A tryptophan sits amid the binding site on the target, a methyltransferase type 11 domain-containing protein from Streptomycetaceae, with a polar loop forming another part of the same surface. The starting binder is a helical miniprotein of 87 residues. All structures and mutational effects described here come from computation, not experiment.

The target sequence is: MYDTKAHAYSFGPVAAQYQAARPSYPDALFDELERLTGRPLAGADALDVGAGTGIATRLLAGRGARVVAVEPSEGMAAVLREVSPGIPVVKATGDELPFHDASVDLVTYAQAFHWTDPERSIPEAVRVLRPGGALAVWWNVKDLQVPWLAAQQERLRAALPSYQHTGRGNSRPEALTASGLEVRTARLRWQRTIPVDQLVDDLTSRSYFAVLEPEQRAPVLAAEREALLAEFPDGLVVEPYQLDVFVLPRP

The starting binder sequence is: MKDVEEFIKDAKEFFKEVDKDLKNNPDKLEEILRRTDEYIDEFKDIRREEYKKPDSDLSYDIYEKFYDIYDYLLELREYVKNRIKRQ

This is the structural model for those sequences.
């Protein structure tokens, strides 16, 4: 029998990425989707477009939706298939959906709509939706109304002047509101508790800090770690989120 | 055309130039905007070619970086547009 350590390493790619996985979503999100669409998720035919590794895909399926994941990236789709073996995956983008007209009840973009060309993706979503179905888009961003997080942003901007162009995450709802379709919205607040070192690792691996040279970012992130530990002496950060939800019914 | 990893490398150098120019050369905003738009267009071209591949051996973290760079380019474009508008 082979060494248990060797077995642990054979799960390396999926296991190593688990800590970097995006936060899950609260149950309240899916309650709001049902309220805003006016329809239950249970029994709905849904496309989760830009599904990535399938976090939202699995949660929709857990609510009883018949979900198909739509993901153009083979690296992401492979992880999705591995962790969600019962959920079909179709390799495509939202700009050109390989589904028949009026064939689904719900099209979702969880943190993914900004990757599309809205002049193509919105008409494609409308095309595949049945009358009375809906396009649902959401972004989960840090809640900058929370004082420690606002203070963190100010420290980072002061230390790295070019960080100032890093806005409130990747939320890009303008094409939805300019689409000419009815837009129903909701805003939810939720939180997770993570170790300070995980928060620093998230900063290091994502967005602007990921493109800096290590010698540029290391002193800034070291100082930020110290500031966070002064604020959170037990080393656990309550990380606040704002979920912005947009639901566009198909007429 | 660059592949995904070449694009990531080139984008990293571009961001270094932008950081330097925002600190030292505020008269380069129009050039920064034009180059940002070029990188956005190049991202879209590379993404389209990557999607055509039936098999890709790029790791999860490379895809994450590729997509993160696009998000940053969109943020930078809006920031620079707003700075130009205020002039």
């Amino acid at each position: 029998m082979y060494d248990t350590k060797a077995h642990a390493y054979s799960f390396g790619p999926v296991a190593a990425q688990y800590q970097a996985a995006r936060p899950s979503y609260p149950d309240a999100l899916f309650d709001e989707l049902e309220r805003l669409t006016g329809r239950p998720l249970a029994g709905a035919d849904a496309l989760d477009v830009g599904a990535g590794t399938g976090i939202a895909t699995r949660l929709l399926a857990g609510r009883g939706a018949r979900v198909v994941a739509v993901e153009p990236s083979e690296g992401m789709a492979a992880v999705l298939r591995e962790v969600s073996p019962g959920i079909p995956v179709v390799k495509a983008t939202g700009d050109e959906l390989p589904f028949h007209d009026a064939s689904v009840d719900l099209v979702t973009y969880a943190q993914a709509f900004h990757w599309t060309d809205p002049e193509r993706s919105i008409p494609e979503a409308v095309r595949v939706l049945r009358p009375g179905g809906a396009l649902a888009v959401w972004w989960n961003v840090k809640d900058l109304q929370v004082p420690w997080l606002a203070a963190q942003q100010e420290r980072l901007r002061a230390a790295l002047p070019s960080y100032q162009h890093t806005g409130r995450g990747n939320s890009r709802p303008e094409a939805l509101t300019a689409s000419g379709l009815e837009v129903r919205t909701a805003r939810l607040r939720w939180q997770r508790t993570i170790p300070v070192d995980q928060l620093v690792d998230d900063l290091t691996s994502r967005s602007y800090f990921a493109v800096l040279e290590p010698e540029q970012r290391a002193p800034v992130l070291a100082a930020e770690r110290e500031a966070l530990l002064a604020e959170f002496p037990d080393g656990l950060v309550v990380e606040p989120y704002q979920l912005d939800v947009f639901v566009l019914p198909r007429p | 055309m660059k592949d995904v990893e070449e694009f990531i490398k080139d984008a990293k150098e571009f961001f270094k130039e932008v950081d330097k120019d925002l600190k030292n050369n505020p008269d380069k905003l129009e050039e920064i905007l034009r180059r940002t738009d070029e990188y956005i267009d190049e991202f879209k071209d590379i993404r389209r070619e990557e999607y055509k591949k039936p098999d890709s051996d790029l790791s999860y973290d490379i895809y994450e970086k590729f997509y993160d760079i696009y998000d940053y380019l969109l943020e930078l474009r809006e920031y620079v547009k707003n700075r130009i508008k205020r002039q």

Each mutant is made from, and compared with, the best design so far, called the incumbent. Residues belong to the binder unless assigned to the target.

E75Q, in helix 3, is predicted to destabilize the complex. The glutamate rests against target loop residue T166, whereas the glutamine mutant cannot be placed with confidence. The side chains are similar in size, which suggests that charge matters in this background.

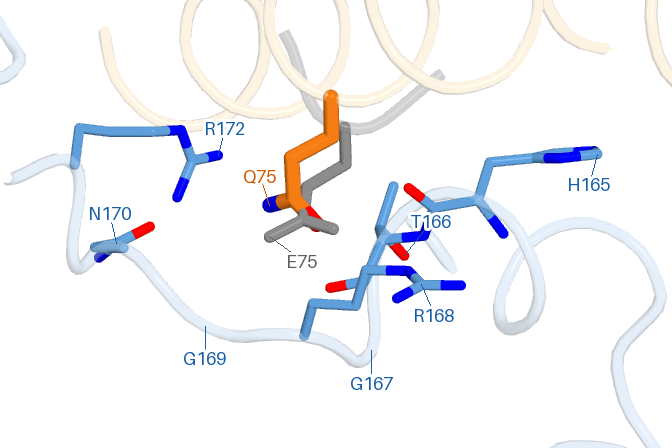
E75Q near target H165, T166 and R168, with the old side chain gray, the new one orange and target residues blue. These views use one predicted model apiece and draw its polar contacts as dashes; the discussion ignores those that don't recur across predictions.

K16H, in helix 1, scores level with the incumbent and is not kept. The lysine only grazes target E213 and Q216, while histidine lies against target V211 and hydrogen-bonds to its backbone. These added contacts bring no evident benefit.

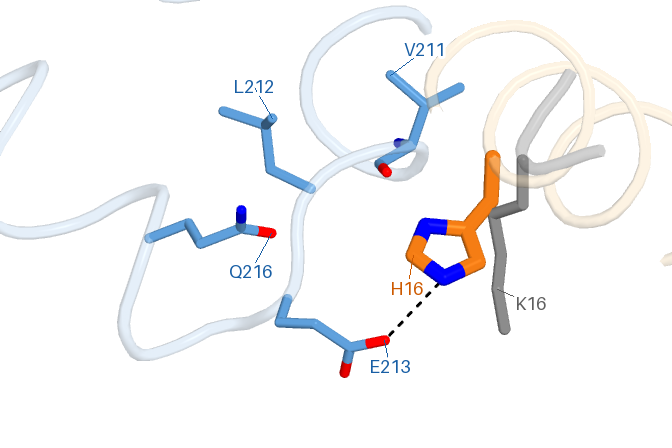
K16H beside target V211, E213 and Q216.

Combining K53F in the loop with Y72P and E75V in helix 3 gives a large predicted loss, and no reliable binding mode emerges. In the incumbent, the K53 backbone bonds to target K91, Y72 contacts target H165 and Y208, and E75 meets target T166. Proline may disrupt the helix, but its share of the loss is not isolated.

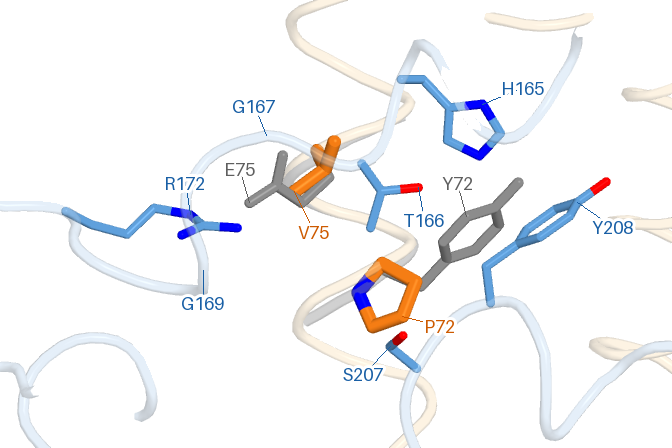
E75V and Y72P, overlaid on the earlier pose, with target H165, T166 and Y208.

E78D, in helix 3, is predicted to stabilize the complex and is carried forward. The glutamate has no lasting partner, but aspartate forms salt bridges with target R168 and R172, and E75 gains a hydrogen bond to the backbone of target T166. The shorter side chain probably holds the same charge in a better place.

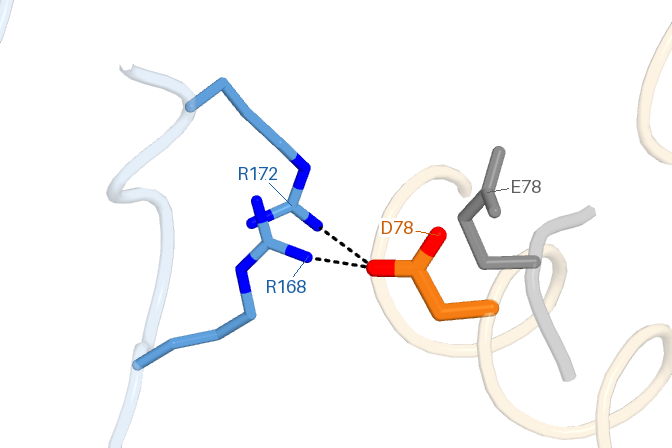
E78D with target R168 and R172.

The helix 3 mutant D71N scores far below the new incumbent. Aspartate hydrogen-bonds to target H114, W115 and N170; with asparagine, the binder's placement becomes uncertain. An amide replaces an acceptor oxygen with a donor and removes the charge, either of which could upset this network.

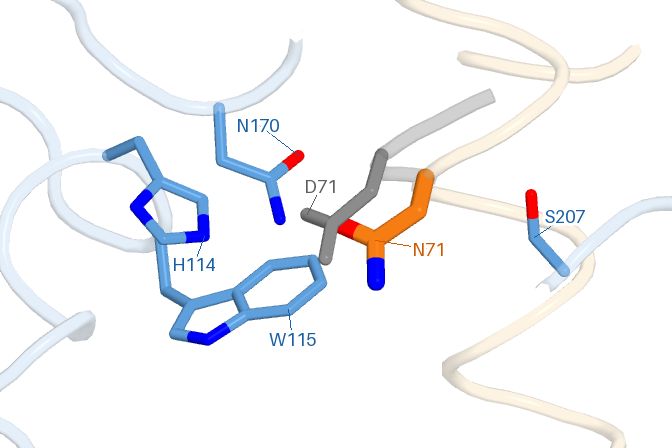
D71N among target H114, W115 and N170.

K16G and L22R in helix 1, together with L74F in helix 3, are predicted to destabilize the complex greatly. The original residues touch target V211, P161 and R172, respectively. Glycine may weaken its helix and phenylalanine may crowd the interface, but the mutant yields no trustworthy pose in which to check.

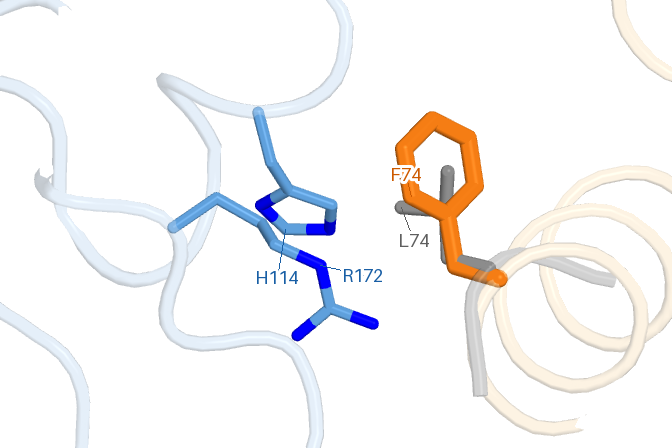
L74F, overlaid on the earlier pose, with target H114 and R172.

E75K brings a large predicted loss. The glutamate by now lies against target Q164 and hydrogen-bonds to target H165 and the T166 backbone, while the lysine mutant has no well-defined position. Lysine cannot accept hydrogen bonds, and nearby target arginines may repel it.

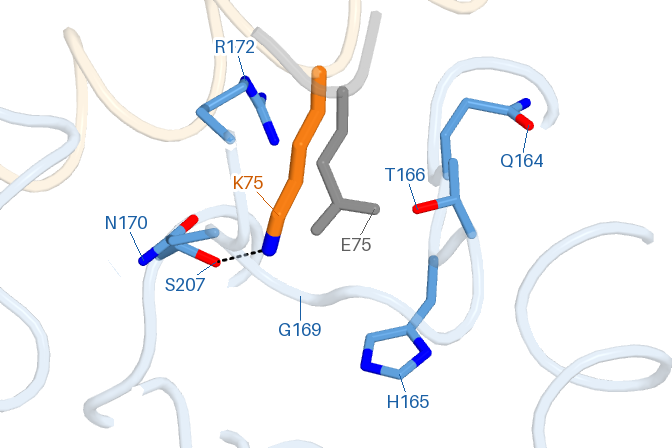
E75K with target Q164, H165, T166 and R172.

L74Q scores below the incumbent. Glutamine still leans on target R172, but the backbone hydrogen bond to that arginine disappears, as do the bonds from D71 to target H114 and W115. Leucine may therefore help to seat the neighbouring turn of helix.

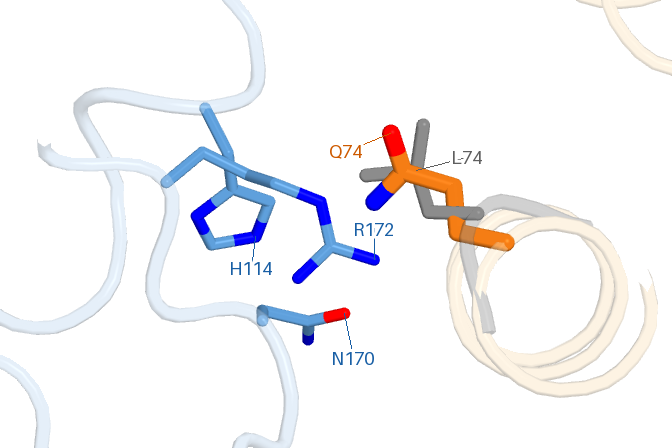
L74Q with target H114, N170 and R172.

R47Y, in helix 2, produces a large predicted gain and becomes the incumbent. Where arginine only brushes target T93 and W115, tyrosine packs against both and against target P72. A broad, rigid ring plausibly covers this largely nonpolar patch better than a flexible cation. Nearby, Y51 gains contacts with target K91, A92 and E96, while K53 loses its backbone bond.

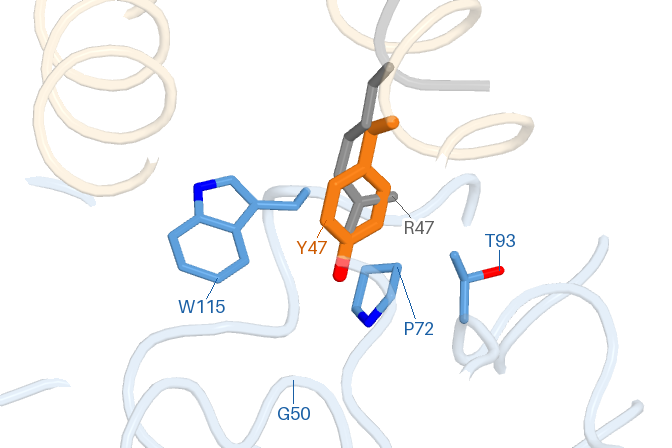
R47Y with target P72, T93 and W115.

The mutant bearing Y51A in helix 2 and Y70F and Y79T in helix 3 scores above the incumbent, and all three mutations are retained. Alanine gives up most of the tyrosine's contacts, keeping only target A92. F70 stays against target H114 and W115 without the former hydrogen bond, and T79 adds one to target Q164. K44 now bonds to the backbone of target T116, and K53 recovers its bond to target K91, though D71 loses that to target W115. Smaller side chains may let the helices settle differently, but no single mutation can be credited.

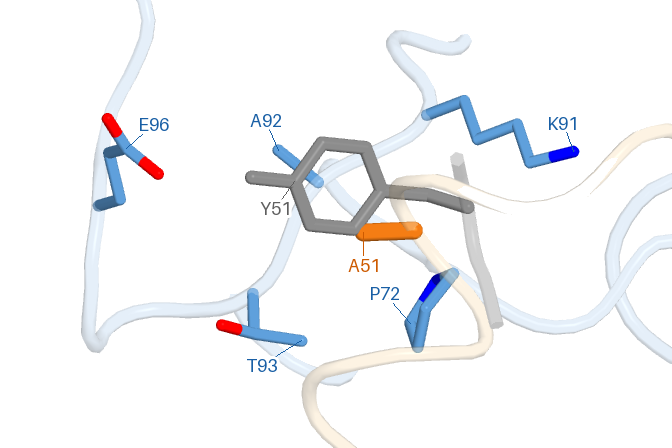
Y51A with target P72, K91, A92, T93 and E96.

E75Q, repeated in this background, leaves predicted stability essentially unchanged and is not adopted. Glutamine keeps the contact with target Q164 and the bond to the target T166 backbone, but lacks the glutamate's links to target H165 and G169. Perhaps an interface improved elsewhere depends less on this charge.

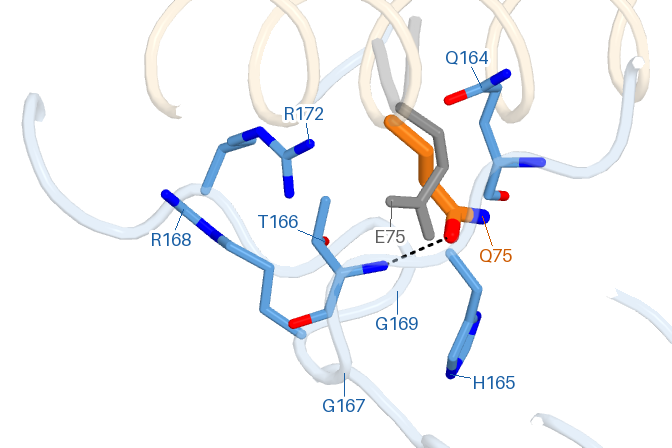
E75Q with target Q164, H165, T166 and G169.

Y63D, E64D and E75L, all in helix 3, together score far below the incumbent. D63 remains beside target S73, G75 and M76, and D64 preserves the salt bridge to target R22. Leucine, however, scarcely reaches the loop to which E75 was bonded. Both this and the removal of the ring at 63 may contribute.

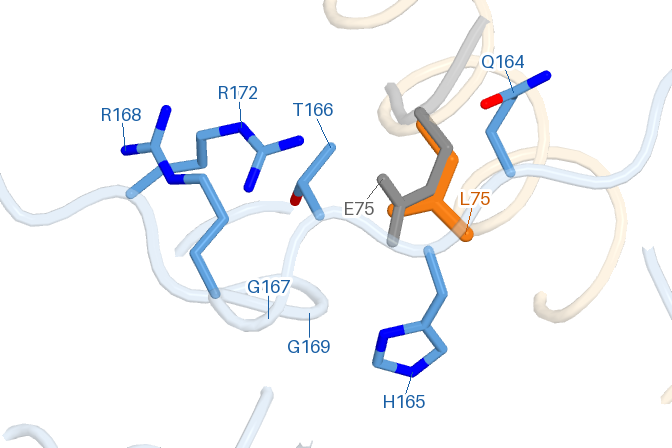
E75L with target Q164, T166, G169 and R172.

D57T in the loop, with Y67W and T79I in helix 3, is predicted to destabilize the complex severely. Position 57 makes no steady contact in either form. Tryptophan keeps the packing against target M76 and W115 but loses the tyrosine's hydrogen bonds to target E71 and S73, and isoleucine touches target Q164 without bonding to it. The missing hydroxyls are a plausible cause.

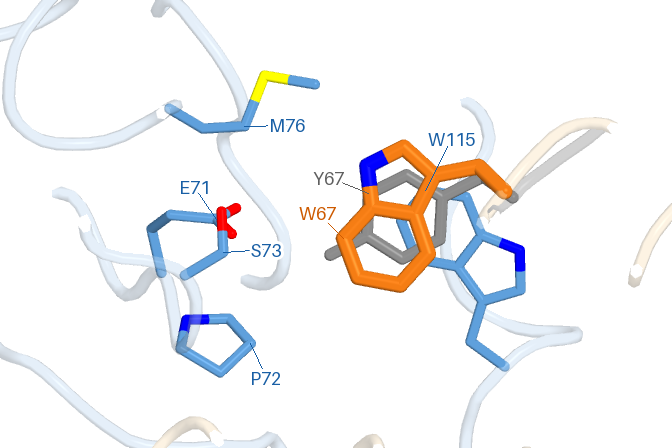
Y67W with target E71, S73, M76 and W115.

Y63F makes no appreciable predicted difference, so the tyrosine stays. Either ring lies on target S73, G75 and M76, suggesting that this hydroxyl is dispensable. The accompanying loss of the bond from Y67 to target S73 carries no evident net cost.

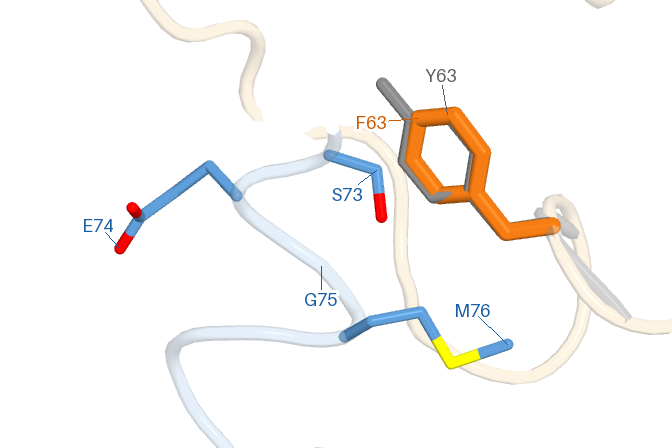
Y63F with target S73, G75 and M76.

R48Y in helix 2, with L76Y and D78H in helix 3, results in a predicted loss. Y48 touches target D95 but cannot replace the arginine's salt bridge to it, and Y76 loses the leucine's contact with target Q164. H78 rests on target T166 instead of pairing with target R168 and R172. The forfeited charge pairs probably matter, although they are not tested separately.

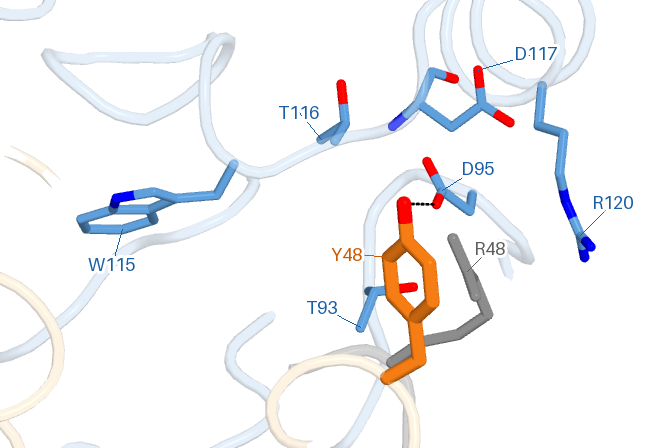
R48Y with target D95, T116 and R120.

With K53F and S56A in the loop and D78E in helix 3, the mutant scores below the incumbent. F53 loses the backbone bond to target K91, while position 56 remains only marginally in touch with target E74. E78 pairs with target R168 but no longer with R172, consistent with the earlier preference for aspartate.

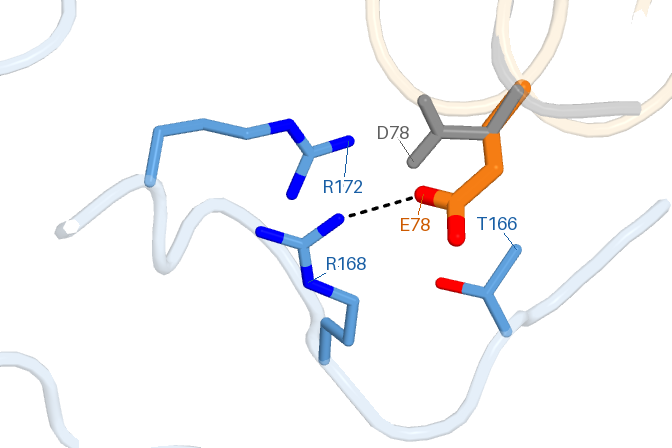
D78E with target T166, R168 and R172.

A51V, F70Y and D71E together cause a large predicted loss. Valine adds contact with target P72, and tyrosine restores a bond to the backbone of target H114. E71 hydrogen-bonds to target N170 instead of H114, and K44 parts from target T116. The longer acid may fit poorly, but the contacts do not readily explain so large an effect.

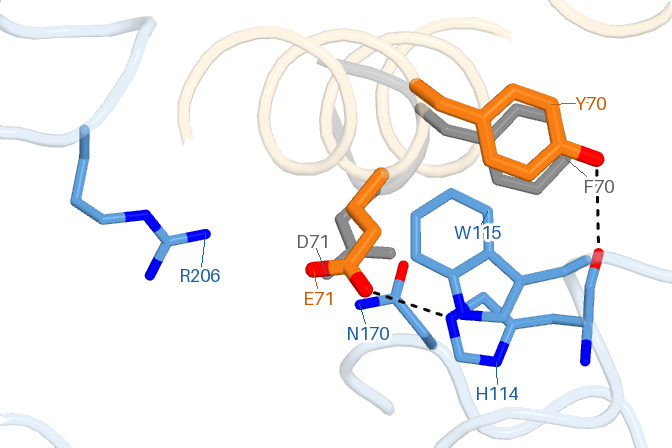
D71E and F70Y with target H114, W115 and N170.

The best design overall thus carries R47Y, Y51A, Y70F, E78D and Y79T. It scores far above the starting binder, and its interface is modelled with confidence.

Its sequence is: MKDVEEFIKDAKEFFKEVDKDLKNNPDKLEEILRRTDEYIDEFKDIYREEAKKPDSDLSYDIYEKFYDIFDYLLELRDTVKNRIKRQ

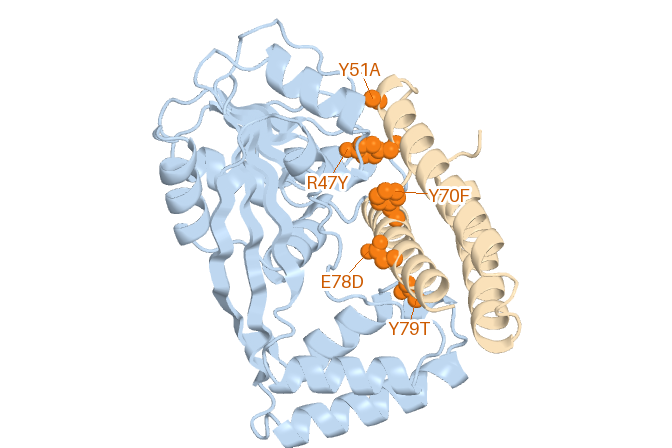
The final complex, with the target pale blue, the binder pale orange and side chains that differ from the start as orange spheres.

For this target, the predictions favor aromatic packing around its W115, flanked by precisely placed acids. Tyrosine at binder position 47 covers target P72, T93 and W115, while F43, Y67 and F70 also meet the tryptophan. Position 63 accepts either tyrosine or phenylalanine against target M76. Aspartate is preferred at 71, beside target H114 and N170, and at 78, facing target R168 and R172. Leucine suits position 74, and glutamate suits 75, where glutamine is tolerated only in the later background.

Evidence from combined mutations, which is less certain, supports a small residue at 51, hydroxyl groups at 67 and 79, and arginine at 48 opposite target D95. The predictions argue against an amide at 71 or 74 and a positive charge at 75 and, more tentatively, against proline within helix 3, a longer acid at 71, or a nonpolar side chain at 75 facing the target's polar loop.